User: The target is a bacterial polymerase nucleotidyl transferase domain-containing protein: MKYIPIITKILKDYGVKEAAVFGSVARGEAKVGSDLDLLVTIPVGMGYLQYGGMKIELEEKLGVKVDLTEKNHIKPLLRSYIMQDLVHLSL

The starting design, a 65-residue minibinder, is: MRRMSRRERALEAALEILEEFLENGDLFEHVSGPEEEVRRMIRQFRPPRLRRRLRRALRRIRRLQ

Folding the sequences together gives this model.
């Protein structure tokens, strides 16, 4: 739960306006070392290097692996899984 | 091989993300020059393995355009 202020600050600094946590962290099932799964909407003008840099900064500040999923590029098989458990962030 | 810097890790993450998008036939719709971005990435980083992957991605981007 203490991740949210850190996540929010970094995402705001990169210009992300819409994001949510999903997966085990969102369900309250995370264990020590669990990945953090984030659904994000990529802001206008962000390129691949900025997106990769955002992932790395999140991982460094949080001390866990971060998996970023872009809202408009969700694999079809995963869509219902991701959408079931969203915990939206206040950005 | 030496431990990668933060910038090198960001490049590798970006490349993995790009490769995943390309497997699905997708690109970021908001990026108005994905070819130029990849060329810039190639100029920034010299590890042969990363350069080879970036050039492969560049060829795939060209086919989508």
């Amino acid at each position: 739960m203490k991740y949210i202020p850190i996540i929010t600050k970094i995402l705001k600094d990169y210009g992300v306006k819409e994001a949510a946590v999903f997966g085990s962290v969102a369900r309250g099932e995370a264990k020590v070392g669990s990945d953090l799964d984030l659904l994000v909407t990529i802001p206008v003008g962000m390129g691949y290097l900025q997106y990769g840099g955002m992932k790395i900064e999140l991982e460094e500040k949080l001390g866990v692996k971060v998996d970023l999923t872009e809202k408009n590029h969700i694999k079809p098989l995963l869509r219902s899984y991701i959408m079931q458990d969203l915990v939206h962030l206040s950005l | 091989m030496r431990r990668m810097s933060r910038r090198e890790r960001a490049l590798e993450a970006a490349l993995e993300i790009l490769e995943e998008f390309l497997e699905n036939g997708d690109l970021f719709e908001h990026v108005s020059g994905p070819e130029e971005e990849v060329r810039r990435m190639i100029r920034q980083f010299r590890p042969p393995r990363l350069r080879r992957r970036l050039r492969r991605a560049l060829r795939r981007i060209r086919r989508l355009q």

Where does it sit?

Reply: Its first helix lies along the target helix bearing Y48, L49, G52, I56 and E60. The following loop reaches target I42, V44 and H73, and its second helix meets the backbone of target Y48 and L49. All structures and binding effects here are computed, not measured. Each mutant edits the best binder so far, called the reference.

User: A10 grazes target L49, G52, G53 and I56, and L18 rests on target Y48. Would A10V+L18A compromise the binder's hold?

Reply: Yes, a weaker hold is predicted. V10 presses on target G53 and I56, and A18 still meets Y48, but the binder loop loses two backbone hydrogen bonds. Valine may crowd the helices, or alanine may cover the tyrosine poorly.

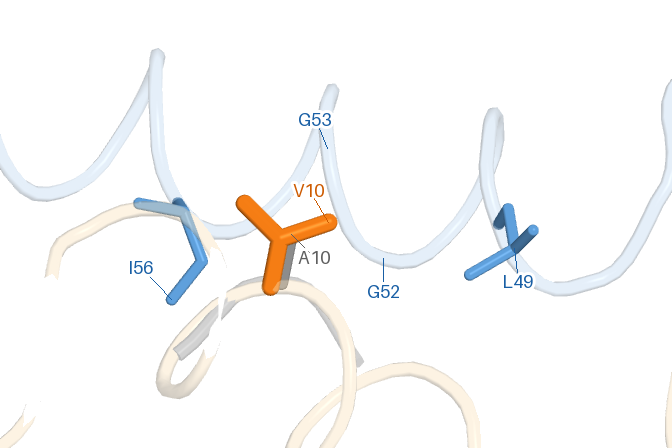
A10V beside target L49, G52, G53 and I56, with the old side chain gray, the new one orange and target residues blue. Dashes in these pictures mark polar contacts in a single prediction; only those that persist from model to model count as bonds in the text.

User: L27's backbone hydrogen-bonds to target H73, and V31 brushes target M46 and G47. True or false: L27D+V31Q would favor binding.

Reply: False; it is predicted to disfavor binding. D27 hydrogen-bonds to target Y48 instead, and Q31 has no lasting contact. The new bond may not repay taking a charge out of water.

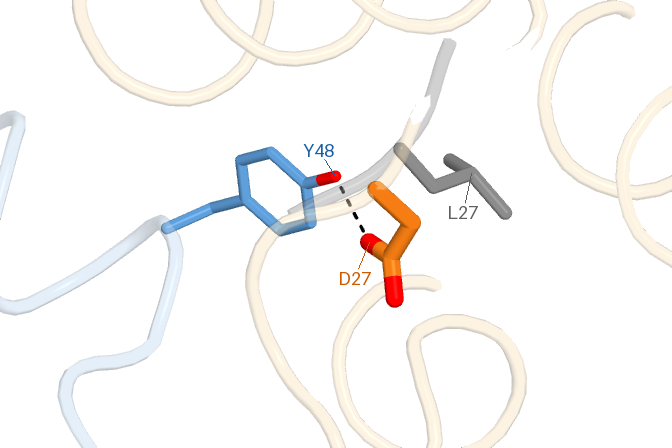
L27D beside target Y48.

User: L18 leans on target Y48, and F21 on target H73. What happens to binding in L18I+F21Y?

Reply: It is expected to go down. Both residues keep their partners, while binder V31 gains target Y48 and binder F28 loses target G47. These shifts offer no clear explanation.

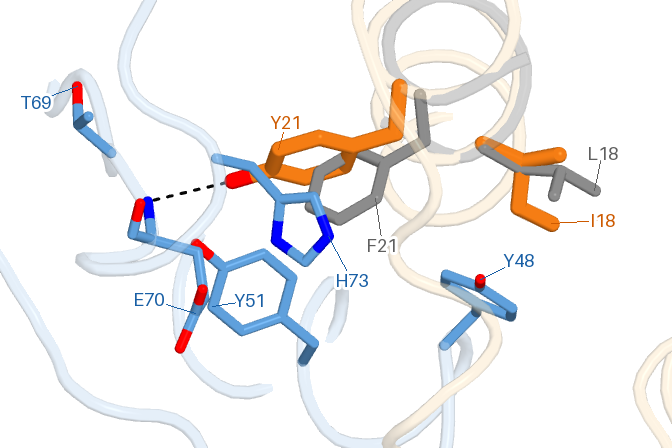
L18I+F21Y among target Y48, Y51, E70 and H73.

User: L27 has its backbone bond to target H73, and H30 touches target V44. Would L27S+H30I loosen the hold?

Reply: Yes, according to the prediction. S27 loses that bond, I30 settles against target I42, E70 and H73, and binder F21 and F28 give up contacts nearby. Isoleucine may be displacing its neighbors.

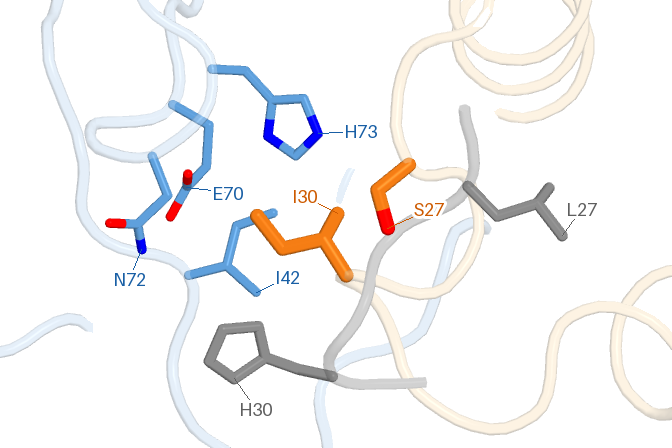
L27S+H30I near target I42, E70 and H73, with the old binder laid onto the new pose.

User: E20 skims target K75, and F21 meets target H73. True or false: E20V+F21Y would favor binding.

Reply: False; predicted binding is about the same, so the reference stays. V20 has no stable partner, and Y21 keeps target H73. The binder loop trades a backbone bond to target H73 for one to G45, perhaps an even exchange.

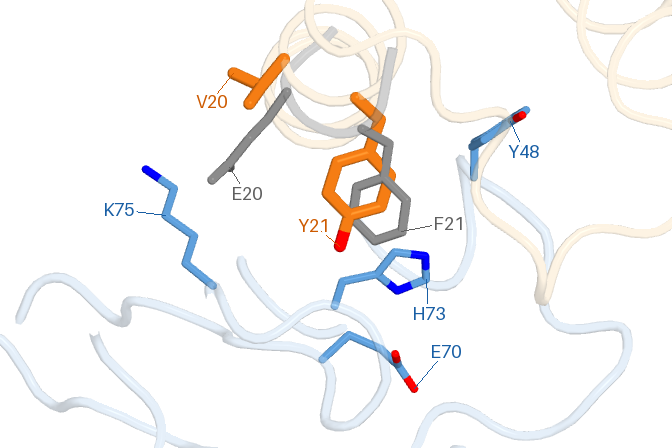
E20V+F21Y near target Y48, E70, H73 and K75.

User: R9 touches target I56 and forms a salt bridge with E60, while D26 lies against target H73. What happens in R9E+D26F?

Reply: Predicted binding falls. F26 reaches target H73 and I74, and E9 keeps I56, but the bridge is gone. Repulsion from target E60 is plausible, though either edit could be responsible.

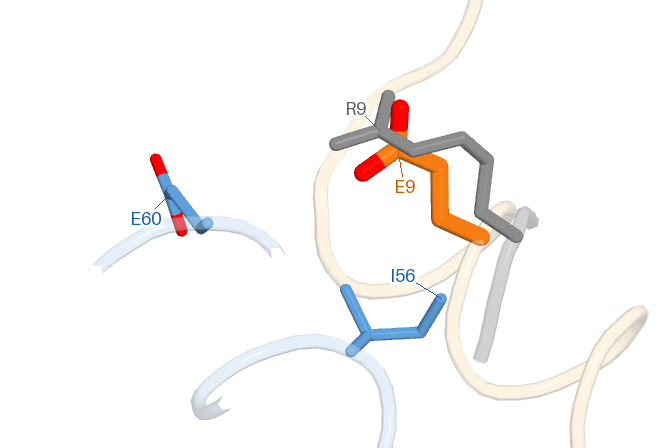
R9E beside target I56 and E60.

User: L15 has no steady contact. F28 sits among target I42, G47, Y48 and Y51, its backbone bonded to Y48. Would L15V+F28L compromise the hold?

Reply: Unlikely; the modelled hold tightens, and this becomes the reference. L28 keeps the bond and both tyrosines. Binder I17 now reaches target Y48, and binder F21 gains target Y48 and Y51. The smaller leucine may let the helix settle closer, although V15, still without a partner, could contribute.

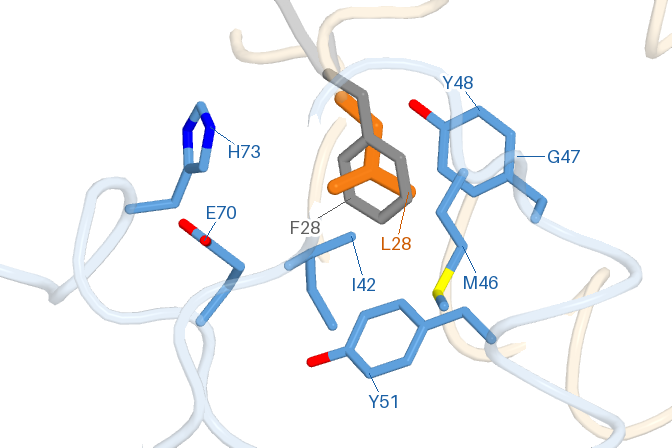
F28L among target I42, G47, Y48 and Y51.

User: L18 covers target Y48, and D26 now hydrogen-bonds to target H73. True or false: relative to the new reference, L18A+D26E would favor binding.

Reply: False; it is predicted to disfavor binding strongly. Both residues keep their partners, so the contacts leave this unexplained. Both mutants carrying L18A fare poorly, hinting that leucine's bulk matters.

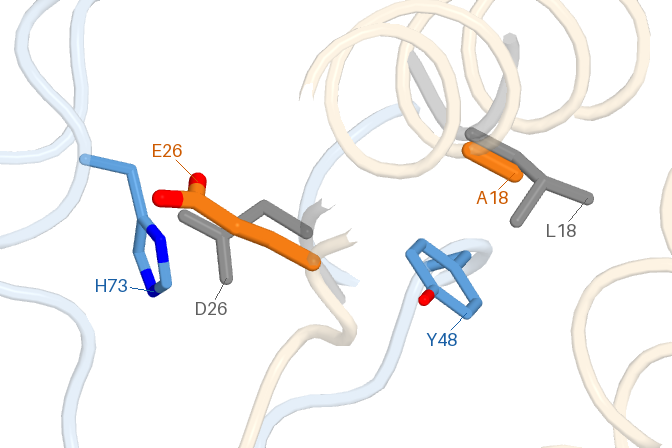
L18A+D26E beside target Y48 and H73.

User: F21 spans target Y48, Y51 and H73, sharing Y48 with binder L18. What happens in L18V+F21S?

Reply: Computed binding drops sharply. V18 still meets target Y48, but S21 only grazes it and loses the other two rings. Shrinking both side chains probably leaves this aromatic patch poorly covered.

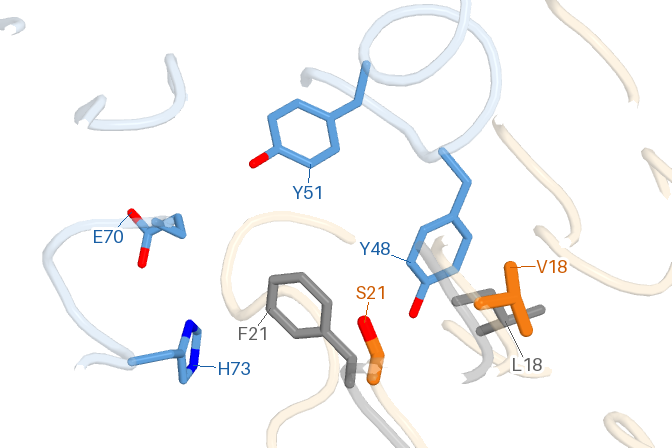
L18V+F21S among target Y48, Y51, E70 and H73.

User: A10 lightly touches target G52, G53 and I56, and E37 hydrogen-bonds to the backbone of target Y48 and L49. Would A10V+E37K weaken the hold?

Reply: Yes, it is expected to. V10 contacts target G53 and I56, while K37 disengages. Glutamate can accept hydrogen bonds from the exposed amides at the start of a helix and lysine cannot, which may explain the loss.

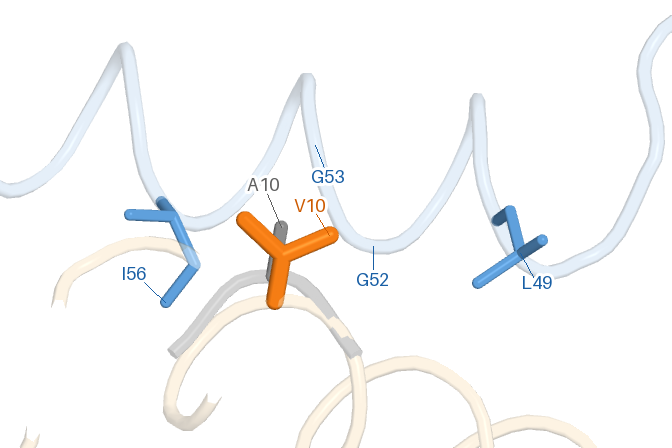
A10V near target L49, G52, G53 and I56.

User: F21 contacts target Y48, Y51 and H73, while L27 only brushes Y48 and H73. True or false: F21L+L27N would favor binding.

Reply: False; predicted binding is far worse. The binder cannot be placed reliably, so there are no new contacts to interpret. Losing the aromatic ring is one possible cause.

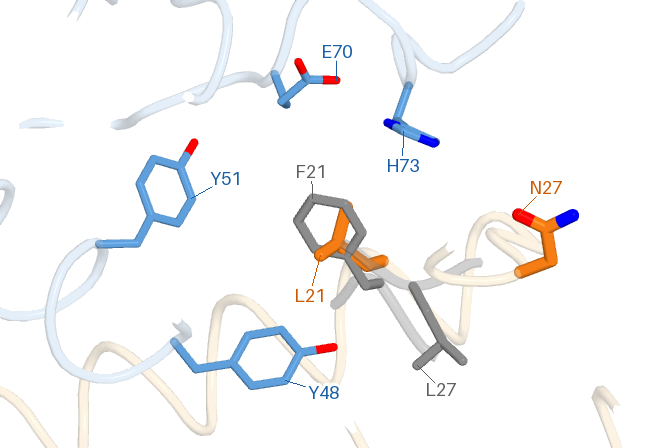
F21L+L27N with target Y48, Y51, E70 and H73.

User: A14 nestles against target Y48 and L49, and H30 against target G47. What happens in A14G+H30L?

Reply: Binding is expected to fall steeply. G14 only skims target Y48 and G52, while L30 moves onto Y48. Glycine may both remove a snug methyl group and destabilize the binder's helix, though its effect is not isolated.

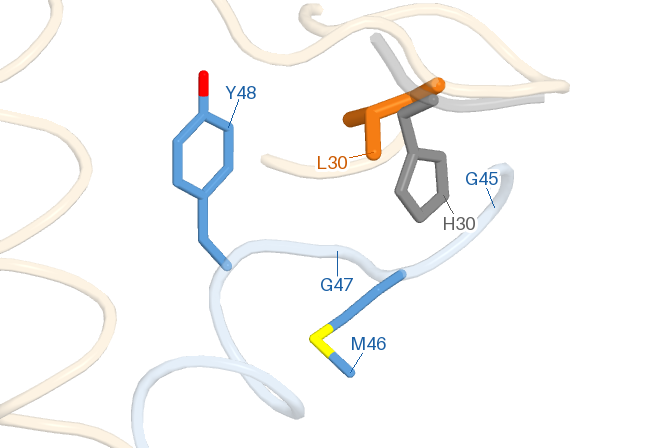
H30L near target G45, M46, G47 and Y48.

User: L28 touches target Y48 and Y51, and H30 target G47. Would L28M+H30Q compromise the hold?

Reply: Unlikely; the predicted hold stays about the same, and the reference is unchanged. M28 keeps the backbone bond and adds target I42 and G47, but Q30 merely brushes target M46, and binder F21 loses target Y51. Gains and losses may cancel.

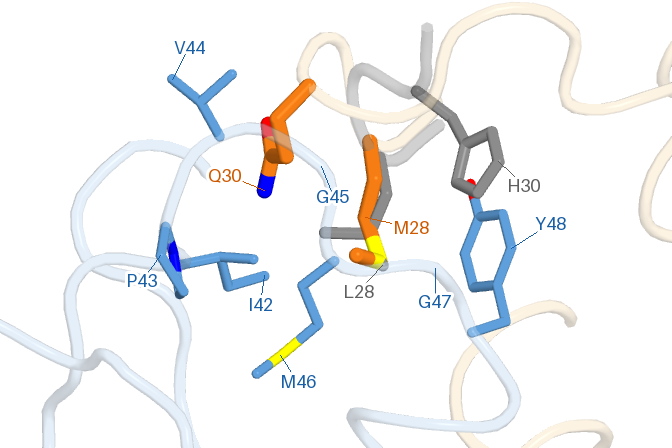
L28M+H30Q along target I42 through Y48.

User: L11 rests on target L49, and G33 has no regular partner. True or false: L11A+G33S would favor binding.

Reply: True, in the prediction, and both edits carry forward. A11 scarcely reaches target L49, and S33 stays unengaged. Binder F45 now meets target L49 and binder V31 meets target Y48, although binder F21 loses both tyrosines. Trimming the leucine may make room for F45.

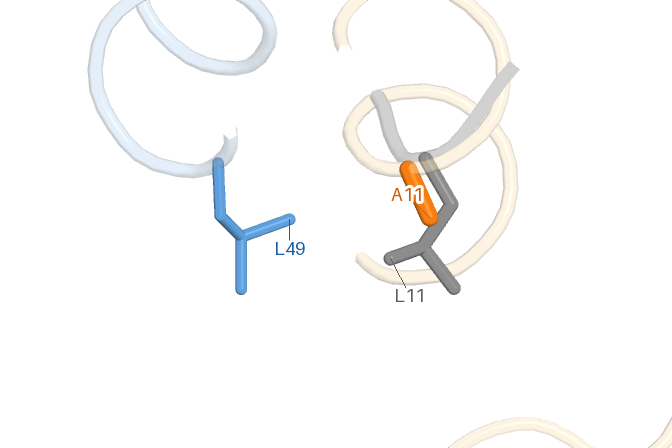
L11A beside target L49.

User: E37 bonds to the backbone of target Y48 and L49, and binder F45 leans on that leucine. What happens in E37K+F45W?

Reply: Modelled binding goes down a long way. K37 finds no steady partner, and W45 hardly touches target L49. Both mutants with E37K lose ground, suggesting that the backbone bonds matter, though tryptophan may also fit badly.

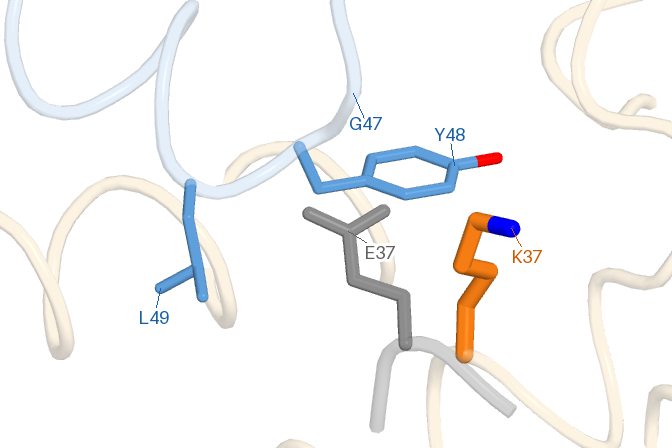
E37K beside target G47, Y48 and L49.

User: N24 grazes target K75, and H30 now sits on target I42. Would N24M+H30G loosen the hold?

Reply: Unlikely; the hold is predicted to tighten, making this the reference. M24 lies against target H73 and K75, while G30 just skims target V44 and G45. Binder L28 gains target I42 and G47, and binder F21 regains target Y48. Methionine may add nonpolar contact while glycine frees space in the loop.

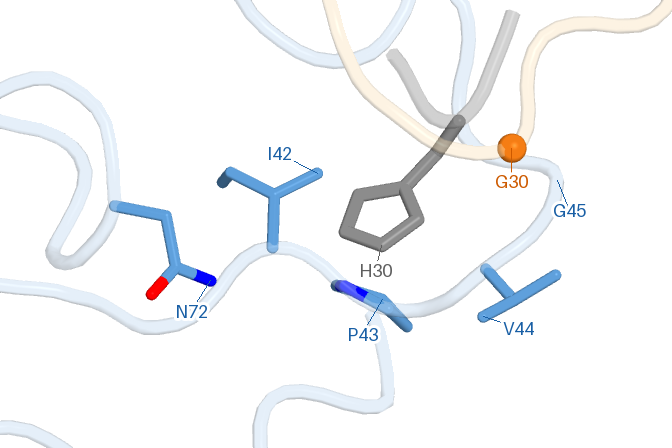
H30G near target I42, V44, G45 and N72.

User: R9 touches target I56 and pairs with E60, and F21 meets target Y48, E70 and H73. True or false: R9A+F21H would favor binding.

Reply: False; computed binding is essentially unaffected, so the reference stands. A9 keeps target I56 without the salt bridge, while H21 contacts target H73 and hydrogen-bonds to Y48. The bridge may be dispensable, or the new bond may compensate.

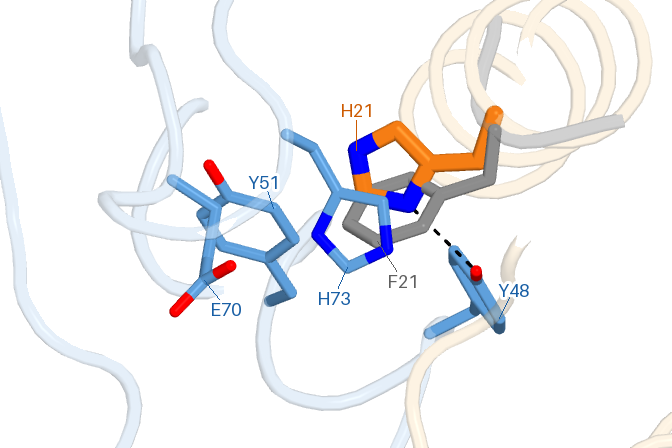
F21H among target Y48, Y51, E70 and H73.

User: A11 brushes target L49, and A13 fits against target G52 and I56. What happens in A11L+A13T?

Reply: Predicted binding declines sharply. L11 returns to target L49, which binder F45 loses, and T13 adds target K55. The leucine may displace F45, and branched threonine may suit neither the binder's helix nor the tight space over target G52.

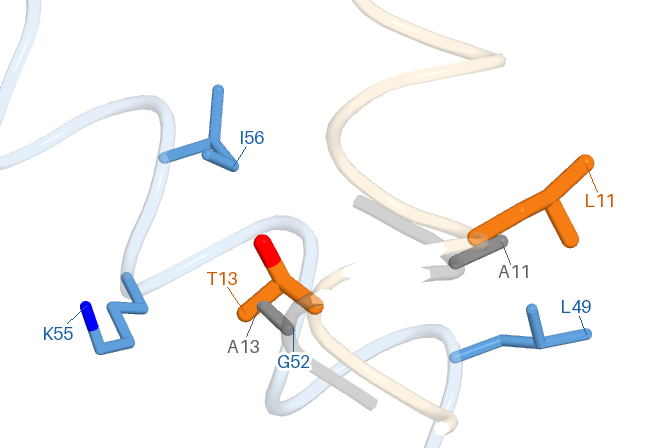
A11L+A13T beside target L49, G52, K55 and I56.

User: Which design is best overall?

Reply: The one carrying L11A+L15V+N24M+F28L+H30G+G33S, which has a confidently modelled interface and is predicted to bind far better than the start: MRRMSRRERAAEAAVEILEEFLEMGDLLEGVSSPEEEVRRMIRQFRPPRLRRRLRRALRRIRRLQ

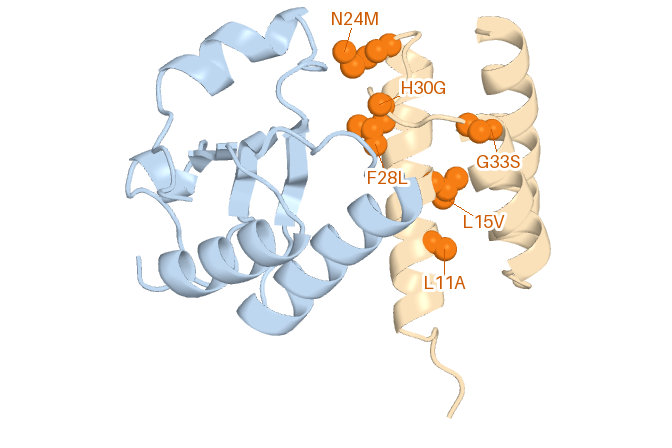
The final complex, with the target pale blue, the binder pale orange and side chains that differ from the start as orange spheres.

User: What does this target want from a binder?

Reply: The predictions favor surrounding target Y48 with nonpolar side chains, here binder A14, I17, L18, F21 and L28, while binder E37 accepts hydrogen bonds from the backbone of target Y48 and L49. Binder position 21 seems to need a ring, with tyrosine and histidine each tolerated in one pairing.

Around that core, they favor binder M24 and D26 on target H73, binder M41 and F45 on target L49, and small residues at binder positions 11, 13 and 30. Binder R6 and R9 pair with target E60, though R9 appears replaceable.

They disfavor lysine at binder position 37, glutamate at 9, valine at 10, glycine at 14, polar replacements for L27, and shrinking L18. Because the edits come in pairs, each single-position preference remains an inference.